Student: The target is a bacterial amidohydrolase-related domain-containing protein, with this sequence: MKTMGWLVLAVAAAVGAEPARAQPLPIFDAHIHYSQPDWDQLGPERVLAILKDANVRRALVSSTPDDGTLKLHEKAPTMIVPFLRPYRTQGDMASWPRDLGVAAYVEERLKRGIYKGIGEFHLGTADVEAPVVTRFAELAVQHGLFFEVHVDDVTVERLLTRYPRVRIIWAHAGMSASAATVGRLVDRFPNLWVELSLRSDVAPGGSLDGEWRALFLRHPDRFLVGTDTWVTSRWPSLPDGMREIQRWLAQLPRDVAEQIAHRNGERLFPAPSP

The starting design is a 69-residue minibinder: RRRRRMSKRDLLSEAKDLLEFFQQNADEFNESELQRFAYYFFYQFSGDYNFIPKIFRRDGKLELLIYFR

This is the structural model for those sequences.
């Protein structure tokens, strides 16, 4: 009669075991800035550690000035996907589409040969055919570059129609565009990917929205997550933002969640070959 | 027509970040640019014309007010 030894073993296993839970998904973060106001408060090693601790394996970075992107890329060249933000200073937001000095600046910096896109940039509908935008589209086709664009739904449709050979990442899903509008544009334009930072309507209160869920299932290959560190205070809050993203990803079928979390970005921006 | 709806709490959170952005980058914008970008960014976040942001300097500090129609 040896039942007491079995009970002790069963109790010890139950008390000492923390069963493996669903692991957080690897993340391709498609929307990071490391701009000049960040540098004095957060060194490059600190921000890379924040990303790593949030399970970010790859990060698409654009910065104002571009030196912020270079600071991160030089330290982590396989992690960082560098985009060239066409802002010499933040003041370039106001007038860049008709400022030929910005075009010259971008052409010179592209000679580094490291960039995978131009952006993130802001643009109104009236400027879709402005001379600097036309020049950026030529450079993007010539060098195989993406645009990352912070524009509304009318403007992104105009960009996709006017520059059909440019691949476009649509920041914030157009900020104000509904899931239905996003769906119509993704249905229509095969060169459109949608980045989801600042879209709390994807999972209000932590519950994945039904319209967004249906859209992710219909187009699992067209969406990217992002955290958007556009102000310095978003760096220390990035882990909380990522936990919210992981929470709604977990409400999708595993294959769809993995595509949105990281495989889409990895396919668009393959790791460099030795 | 069908625009994203944003909760009051989310709107206030984004407005706080917008003010931080301008405080960190104020020297890059003249007064007209500050107001234009406040309207642009706030409209982009809210999708609602019933909210009118006003940004200005008072006593050396940037202030952001939101008017409701």
């Amino acid at each position: 009669m040896k039942t007491m030894g079995w009970l002790v073993l069963a109790v010890a296993a139950a008390v000492g075991a923390e069963p493996a839970r669903a692991q957080p998904l690897p993340i391709f973060d498609a929307h990071i800035h490391y701009s000049q106001p960040d540098w004095d408060q957060l060194g490059p090693e600190r921000v890379l550690a924040i990303l790593k601790d949030a399970n970010v394996r790859r990060a698409l970075v654009s910065s104002t000035p571009d030196d912020g992107t270079l600071k991160l890329h030089e330290k982590a060249p396989t992690m960082i996907v560098p985009f060239l933000r066409p802002y010499r200073t933040q003041g370039d937001m106001a007038s860049w589409p008709r400022d030929l000095g910005v075009a010259a600046y971008v052409e010179e910096r592209l000679k580094r040969g490291i960039y995978k896109g131009i952006g993130e940039f802001h643009l109104g509908t009236a400027d879709v055919e402005a001379p600097v935008v036309t020049r950026f589209a030529e450079l993007a086709v010539q060098h195989g570059l993406f645009f990352e664009v912070h524009v509304d739904d009318v403007t992104v449709e105009r960009l996709l129609t006017r520059y059909p050979r440019v691949r476009i990442i649509w920041a914030h899903a157009g900020m104000s565009a509904s899931a239905a509008t996003v769906g119509r544009l993704v249905d229509r334009f095969p060169n459109l990917w949608v980045e989801l930072s600042l879209r709390s309507d994807v999972a209000p209160g932590g519950s994945l929205d039904g319209e967004w869920r249906a859209l992710f299932l219909r187009h699992p290959d067209r969406f990217l997550v992002g955290t958007d560190t556009w102000v310095t205070s978003r760096w220390p809050s990035l882990p909380d933002g990522m936990r919210e993203i992981q929470r709604w990803l977990a409400q999708l079928p595993r294959d769809v969640a993995e595509q949105i979390a990281h495989r889409n970005g990895e396919r668009l921006f393959p790791a460099p070959s030795p | 027509r069908r625009r994203r709806r944003m909760s009051k709490r989310d709107l206030l959170s984004e407005a706080k970040d917008l003010l931080e952005f301008f405080q960190q980058n104020a020297d890059e914008f003249n007064e007209s640019e500050l107001q234009r970008f406040a309207y642009y960014f706030f409209y982009q976040f809210s999708g609602d014309y019933n909210f009118i942001p006003k940004i200005f300097r008072r006593d050396g500090k940037l202030e952001l007010l939101i008017y409701f129609r």

Where does it sit?

Tutor: Across target helices and loops, including Gln90 to Ala94, Met175 to Ser178, Leu198 to Asp201 and Trp230 to Arg234. All structures and outcomes here are computed, with nothing measured in a lab. Changes are always in the binder, and the partners we name belong to the target. Each candidate faces the incumbent, the best design so far.

Student: Take R2K+E28D+Q44E. Arg2, in the N-terminal loop, pairs with Glu211; Glu28, in helix 1, rests on Gln90; and Gln44, in helix 2, lies against Met175.

Tutor: A predicted gain, so all three stay. Lys2 gives up the salt bridge, but Asp28 touches Thr89 and hydrogen-bonds to Gln90's backbone, while Glu44 hydrogen-bonds to His150. These bonds may help, though no change is isolated.

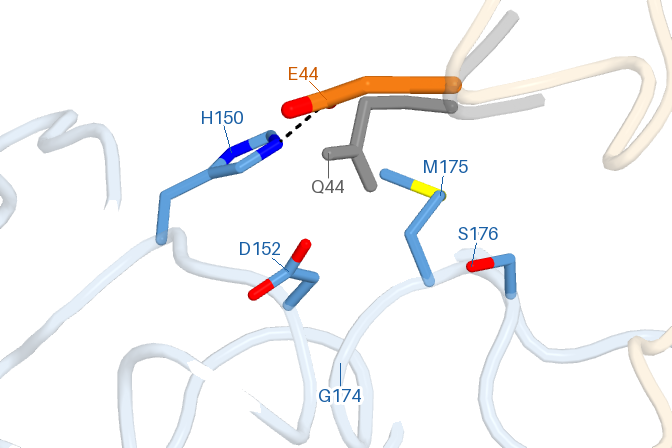
Q44E near target His150 and Met175, with the old side chain gray, the new one orange and target residues blue. In every panel, a dashed line is a polar contact in that particular model; some don't hold up in repeat predictions, and the text doesn't count them.

Student: What about R4Y+L18V? Arg4 forms a salt bridge with Asp201 and hydrogen-bonds to Ser200 and nearby backbone, close to the like-charged Arg199. Leu18, in helix 1, contacts Trp230.

Tutor: The prediction is level, and the incumbent stays. Tyr4 keeps the bonds to Ser200 and Ser176's backbone; Val18 still reaches Trp230. Shedding the repulsion may offset losing the salt bridge.

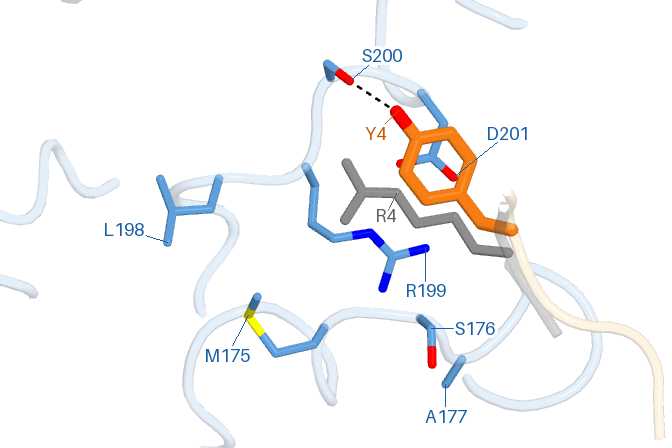
R4Y beside target Ser176, Arg199, Ser200 and Asp201.

Student: And L18I+F21I+G47E? Leu18 touches Trp230, Phe21 in helix 1 nestles among Gln90, Met93, Trp230 and Val231, and loop residue Gly47 has no steady partner.

Tutor: A large predicted loss, with no reliable placement of the binder. Since valine was tolerated at 18, I suspect the missing ring at 21, though replacing flexible Gly47 could also hurt.

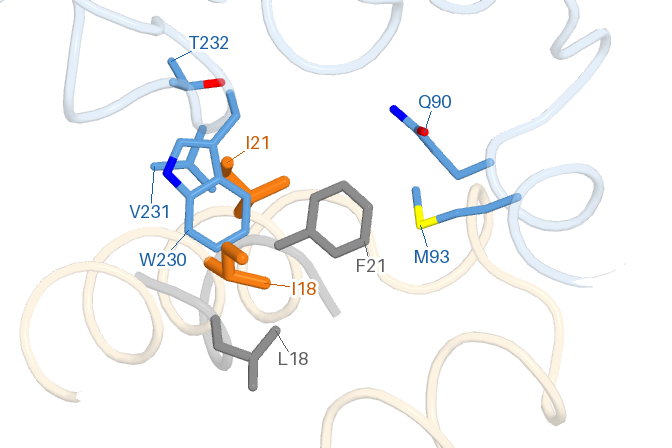
F21I and L18I, overlaid on the earlier pose, near target Met93, Trp230 and Val231.

Student: How about R4Y+D10E+L65K? Arg4 pairs with Asp201, Asp10 in helix 1 grazes Ser200, and Leu65 in strand 2 has no lasting contact.

Tutor: It ties in the prediction and is set aside. Glu10 and Tyr4 both hydrogen-bond to Ser200, with no evident net benefit.

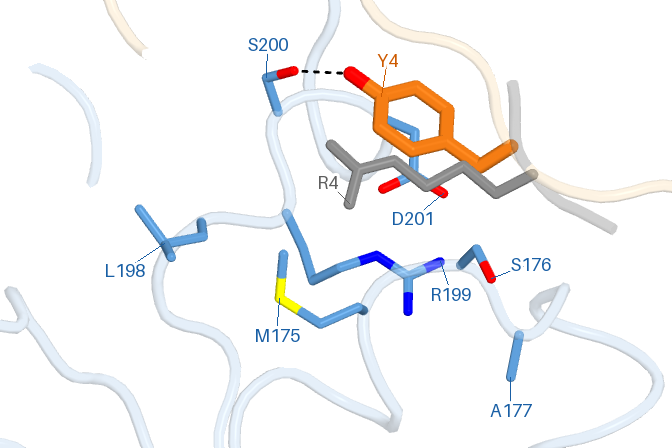
R4Y among target Ser176, Ser200 and Asp201.

Student: Consider R3P+F21L+Y40F. Arg3 hydrogen-bonds to Ser176, Phe21 lies between Met93 and Trp230, and Tyr40 in helix 2 has no regular partner.

Tutor: Predicted affinity decreases sharply, and the binding position becomes uncertain. Leucine may not fill the space of a flat ring, but proline also removes Arg3's hydrogen-bonding side chain.

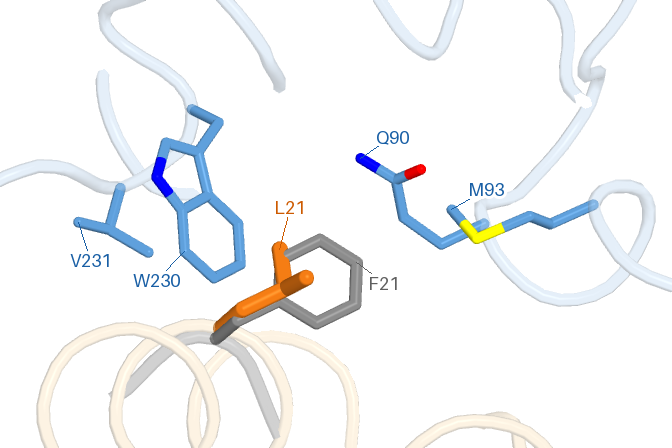
F21L, overlaid on the earlier pose, with target Gln90, Met93, Trp230 and Val231.

Student: What does K2Y+D28L do? Lys2 brushes Ser176 and Ser178, while Asp28 bonds to Gln90's backbone.

Tutor: It ranks worse. Tyr2 gains backbone bonding to Ser178, but Leu28, though still against Thr89 and Gln90, cannot make the side-chain hydrogen bond. That may be the cost, along with Arg4 losing Ser200.

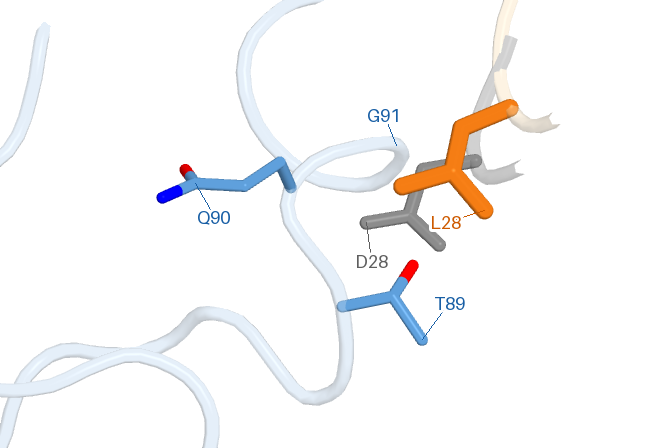
D28L beside target Thr89, Gln90 and Gly91.

Student: And F21Q+N25S? Phe21 sits in its largely hydrophobic patch, and Asn25, a turn along, leans on Gln90.

Tutor: The predicted effect is strongly negative, leaving no dependable pose. Polar glutamine probably suits that patch poorly. Every replacement of Phe21 so far accompanies this result, although always alongside other changes.

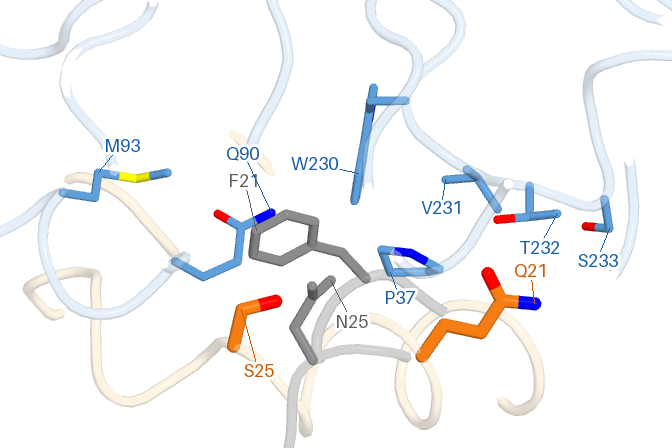
F21Q and N25S near target Gln90, Met93 and Trp230.

Student: Take R1A+R4I. Arg1 forms salt bridges with Asp152 and Asp153, and Arg4 with Asp201.

Tutor: Predicted affinity holds steady, as does the incumbent. Ala1 loses contact, while Ile4 lies against Ser176, Ser178 and Asp201 and keeps the backbone bond to Ser176. Those salt bridges appear dispensable.

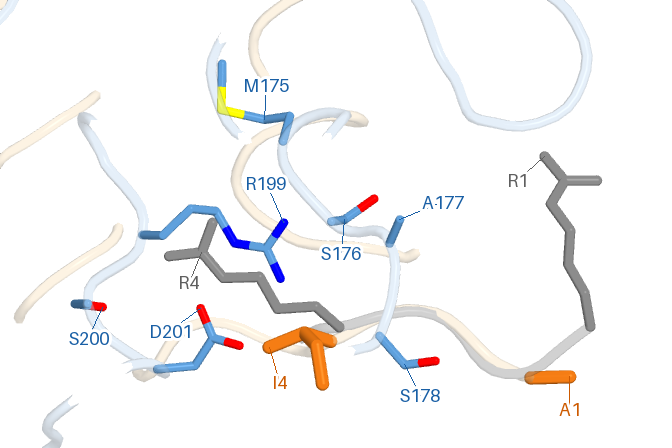
R4I and R1A, with target Ser176, Ser178 and Asp201.

Student: How does D10E+F42L+L65K fare? Asp10 skims Ser200; neither Phe42, in helix 2, nor Leu65 steadily meets the target.

Tutor: It comes out ahead in the prediction and becomes the incumbent. The changed residues gain no contacts, but binder Phe41 shifts from Trp230 to Met93 and His122. Leu42 might alter the helix's packing, though the contacts leave the cause unclear.

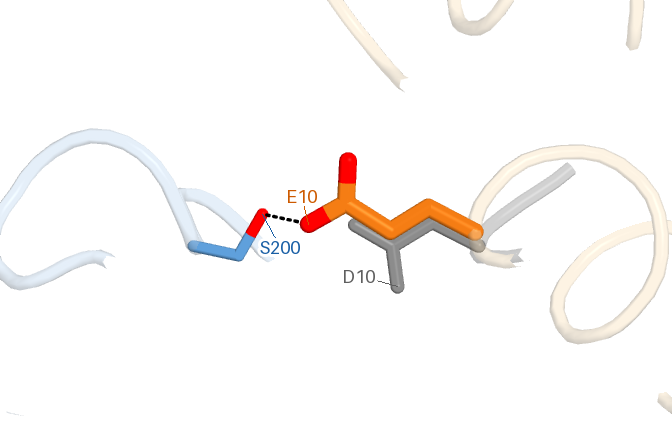
D10E next to target Ser200.

Student: What about R4Y+Y39L? Arg4 still pairs with Asp201 but no longer bonds to Ser200. Tyr39, in helix 2, has no steady contact.

Tutor: Predicted affinity increases, and both changes are kept. Tyr4 restores the Ser200 bond, and Arg3 settles against Ser176. Earlier R4Y candidates only tied, so Leu39 or the new background may matter.

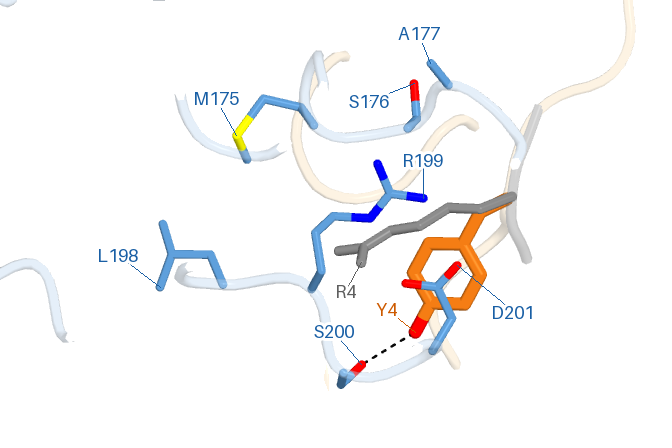
R4Y with target Ser176, Ser200 and Asp201.

Student: Consider E20Y+D28N+F41L. Glu20, in helix 1, touches Val231 and hydrogen-bonds to Ser233's side chain and backbone. Asp28 bonds to Gln90, and Phe41 contacts Met93, His122 and His150.

Tutor: This falls far behind in the prediction, with no trustworthy pose. Tyrosine probably cannot reproduce Glu20's bonds, but losing Asp28's charge or Phe41's ring could matter too.

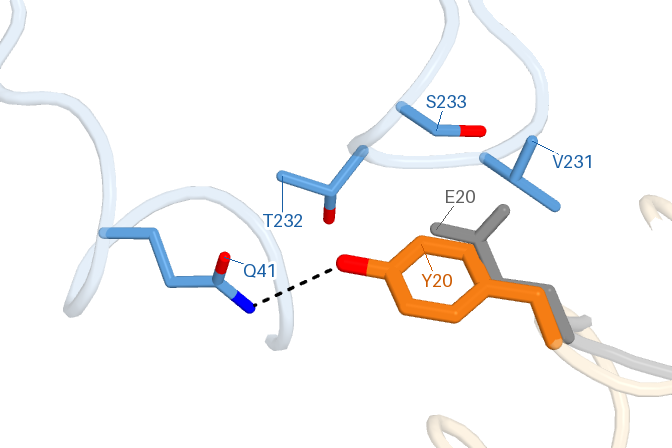
E20Y near target Val231, Thr232 and Ser233.

Student: And Y4L+F29V? Tyr4 bonds to Ser176 and Ser200, while Phe29, in the loop after helix 1, covers Gln90 and Gly91.

Tutor: It ranks much worse. Leu4 retains only Asp201, Val29 loses contact, and Asp28 lets go of Gln90. Isoleucine was tolerated at 4, so I lean toward valine being too small at 29.

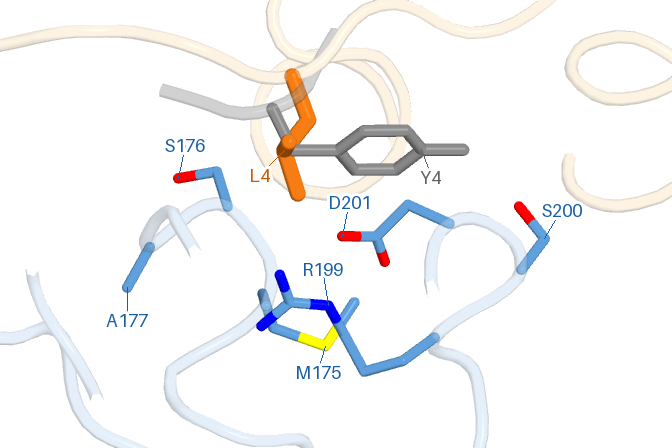
Y4L beside target Ser176, Ser200 and Asp201.

Student: Take E20N+D28N+F37V. Glu20 bonds to Ser233, Asp28 to Gln90, and binder Phe37, in helix 2, rests on Met93 and Ala94.

Tutor: The predicted loss is large. Val37 keeps both partners, but Asn20 merely grazes Val231 and Asn28 holds only Thr89. The vanished hydrogen bonds are a plausible cause.

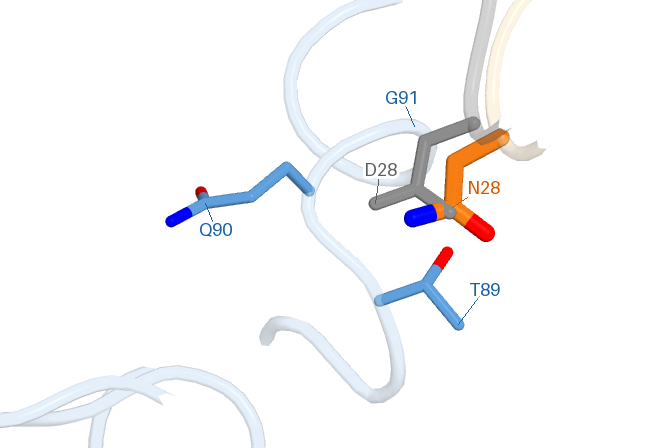
D28N near target Thr89, Gln90 and Gly91.

Student: How about R1E+E14L? Arg1 pairs with Asp152 and Asp153, and Glu14, in helix 1, just reaches Leu198 and Trp230.

Tutor: The predicted effect is positive, giving a new incumbent. Glu1 finds a salt bridge with Arg184, and Leu14 lies against Trp230, whose ring should suit a nonpolar neighbor. Either could be responsible.

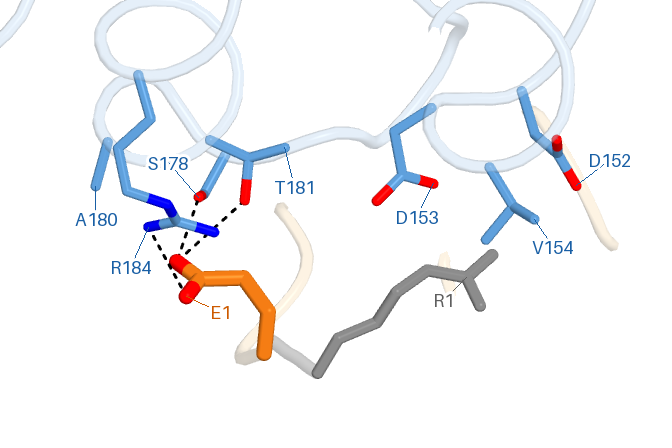
R1E with target Asp152, Asp153 and Arg184.

Student: What does N25M+F29Y+F45R do? Asn25 touches Gln90, Phe29 covers Gln90 and Gly91, and Phe45, in helix 2, sits among His150, His172, Met175 and Leu198.

Tutor: Predicted affinity decreases steeply. Met25 keeps Gln90, Tyr29 bonds to Gly91's backbone, and Arg45 bonds to His172 and pairs with Asp228. However, Arg45 abandons Met175 and Leu198, and binder Leu14, Gln24 and Asp28 lose interactions. Burying a charge may cost more than its new bonds repay.

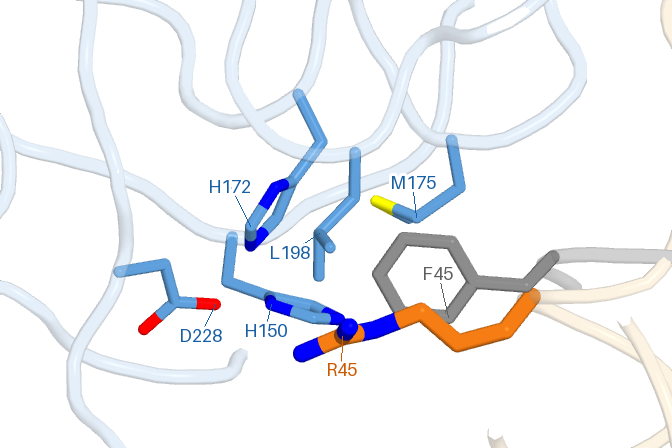
F45R among target His150, His172, Met175, Leu198 and Asp228.

Student: Which design is best overall?

Tutor: The one carrying R1E+R2K+R4Y+D10E+E14L+E28D+Y39L+F42L+Q44E+L65K, which ranks far better than the start and has a confidently predicted interface: EKRYRMSKRELLSLAKDLLEFFQQNADDFNESELQRFALYFLYEFSGDYNFIPKIFRRDGKLELKIYFR

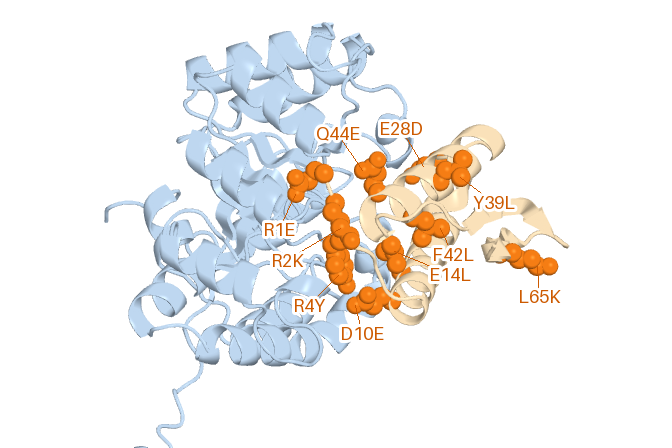
The final complex, target pale blue and binder pale orange, with side chains that differ from the start as orange spheres.

Student: So what does this target want?

Tutor: The predictions favor nonpolar cover for target Trp230 and Met93, with binder Phe21 at the center, Leu14 and Leu18 on the tryptophan, and Phe37 and Phe41 on the methionine. They also favor Phe29 over Gln90 and Gly91, Phe45 against Met175 and Leu198, and hydrogen bonds from Glu20 to Ser233 and Asp28 to Gln90. The N-terminal loop is more forgiving, with several side chains at 4 preserving the backbone bond to Ser176. Although the changes come in groups, the results argue against replacing Phe21, shrinking Phe29, removing the carboxylates at 20 and 28, or putting a charge at 45.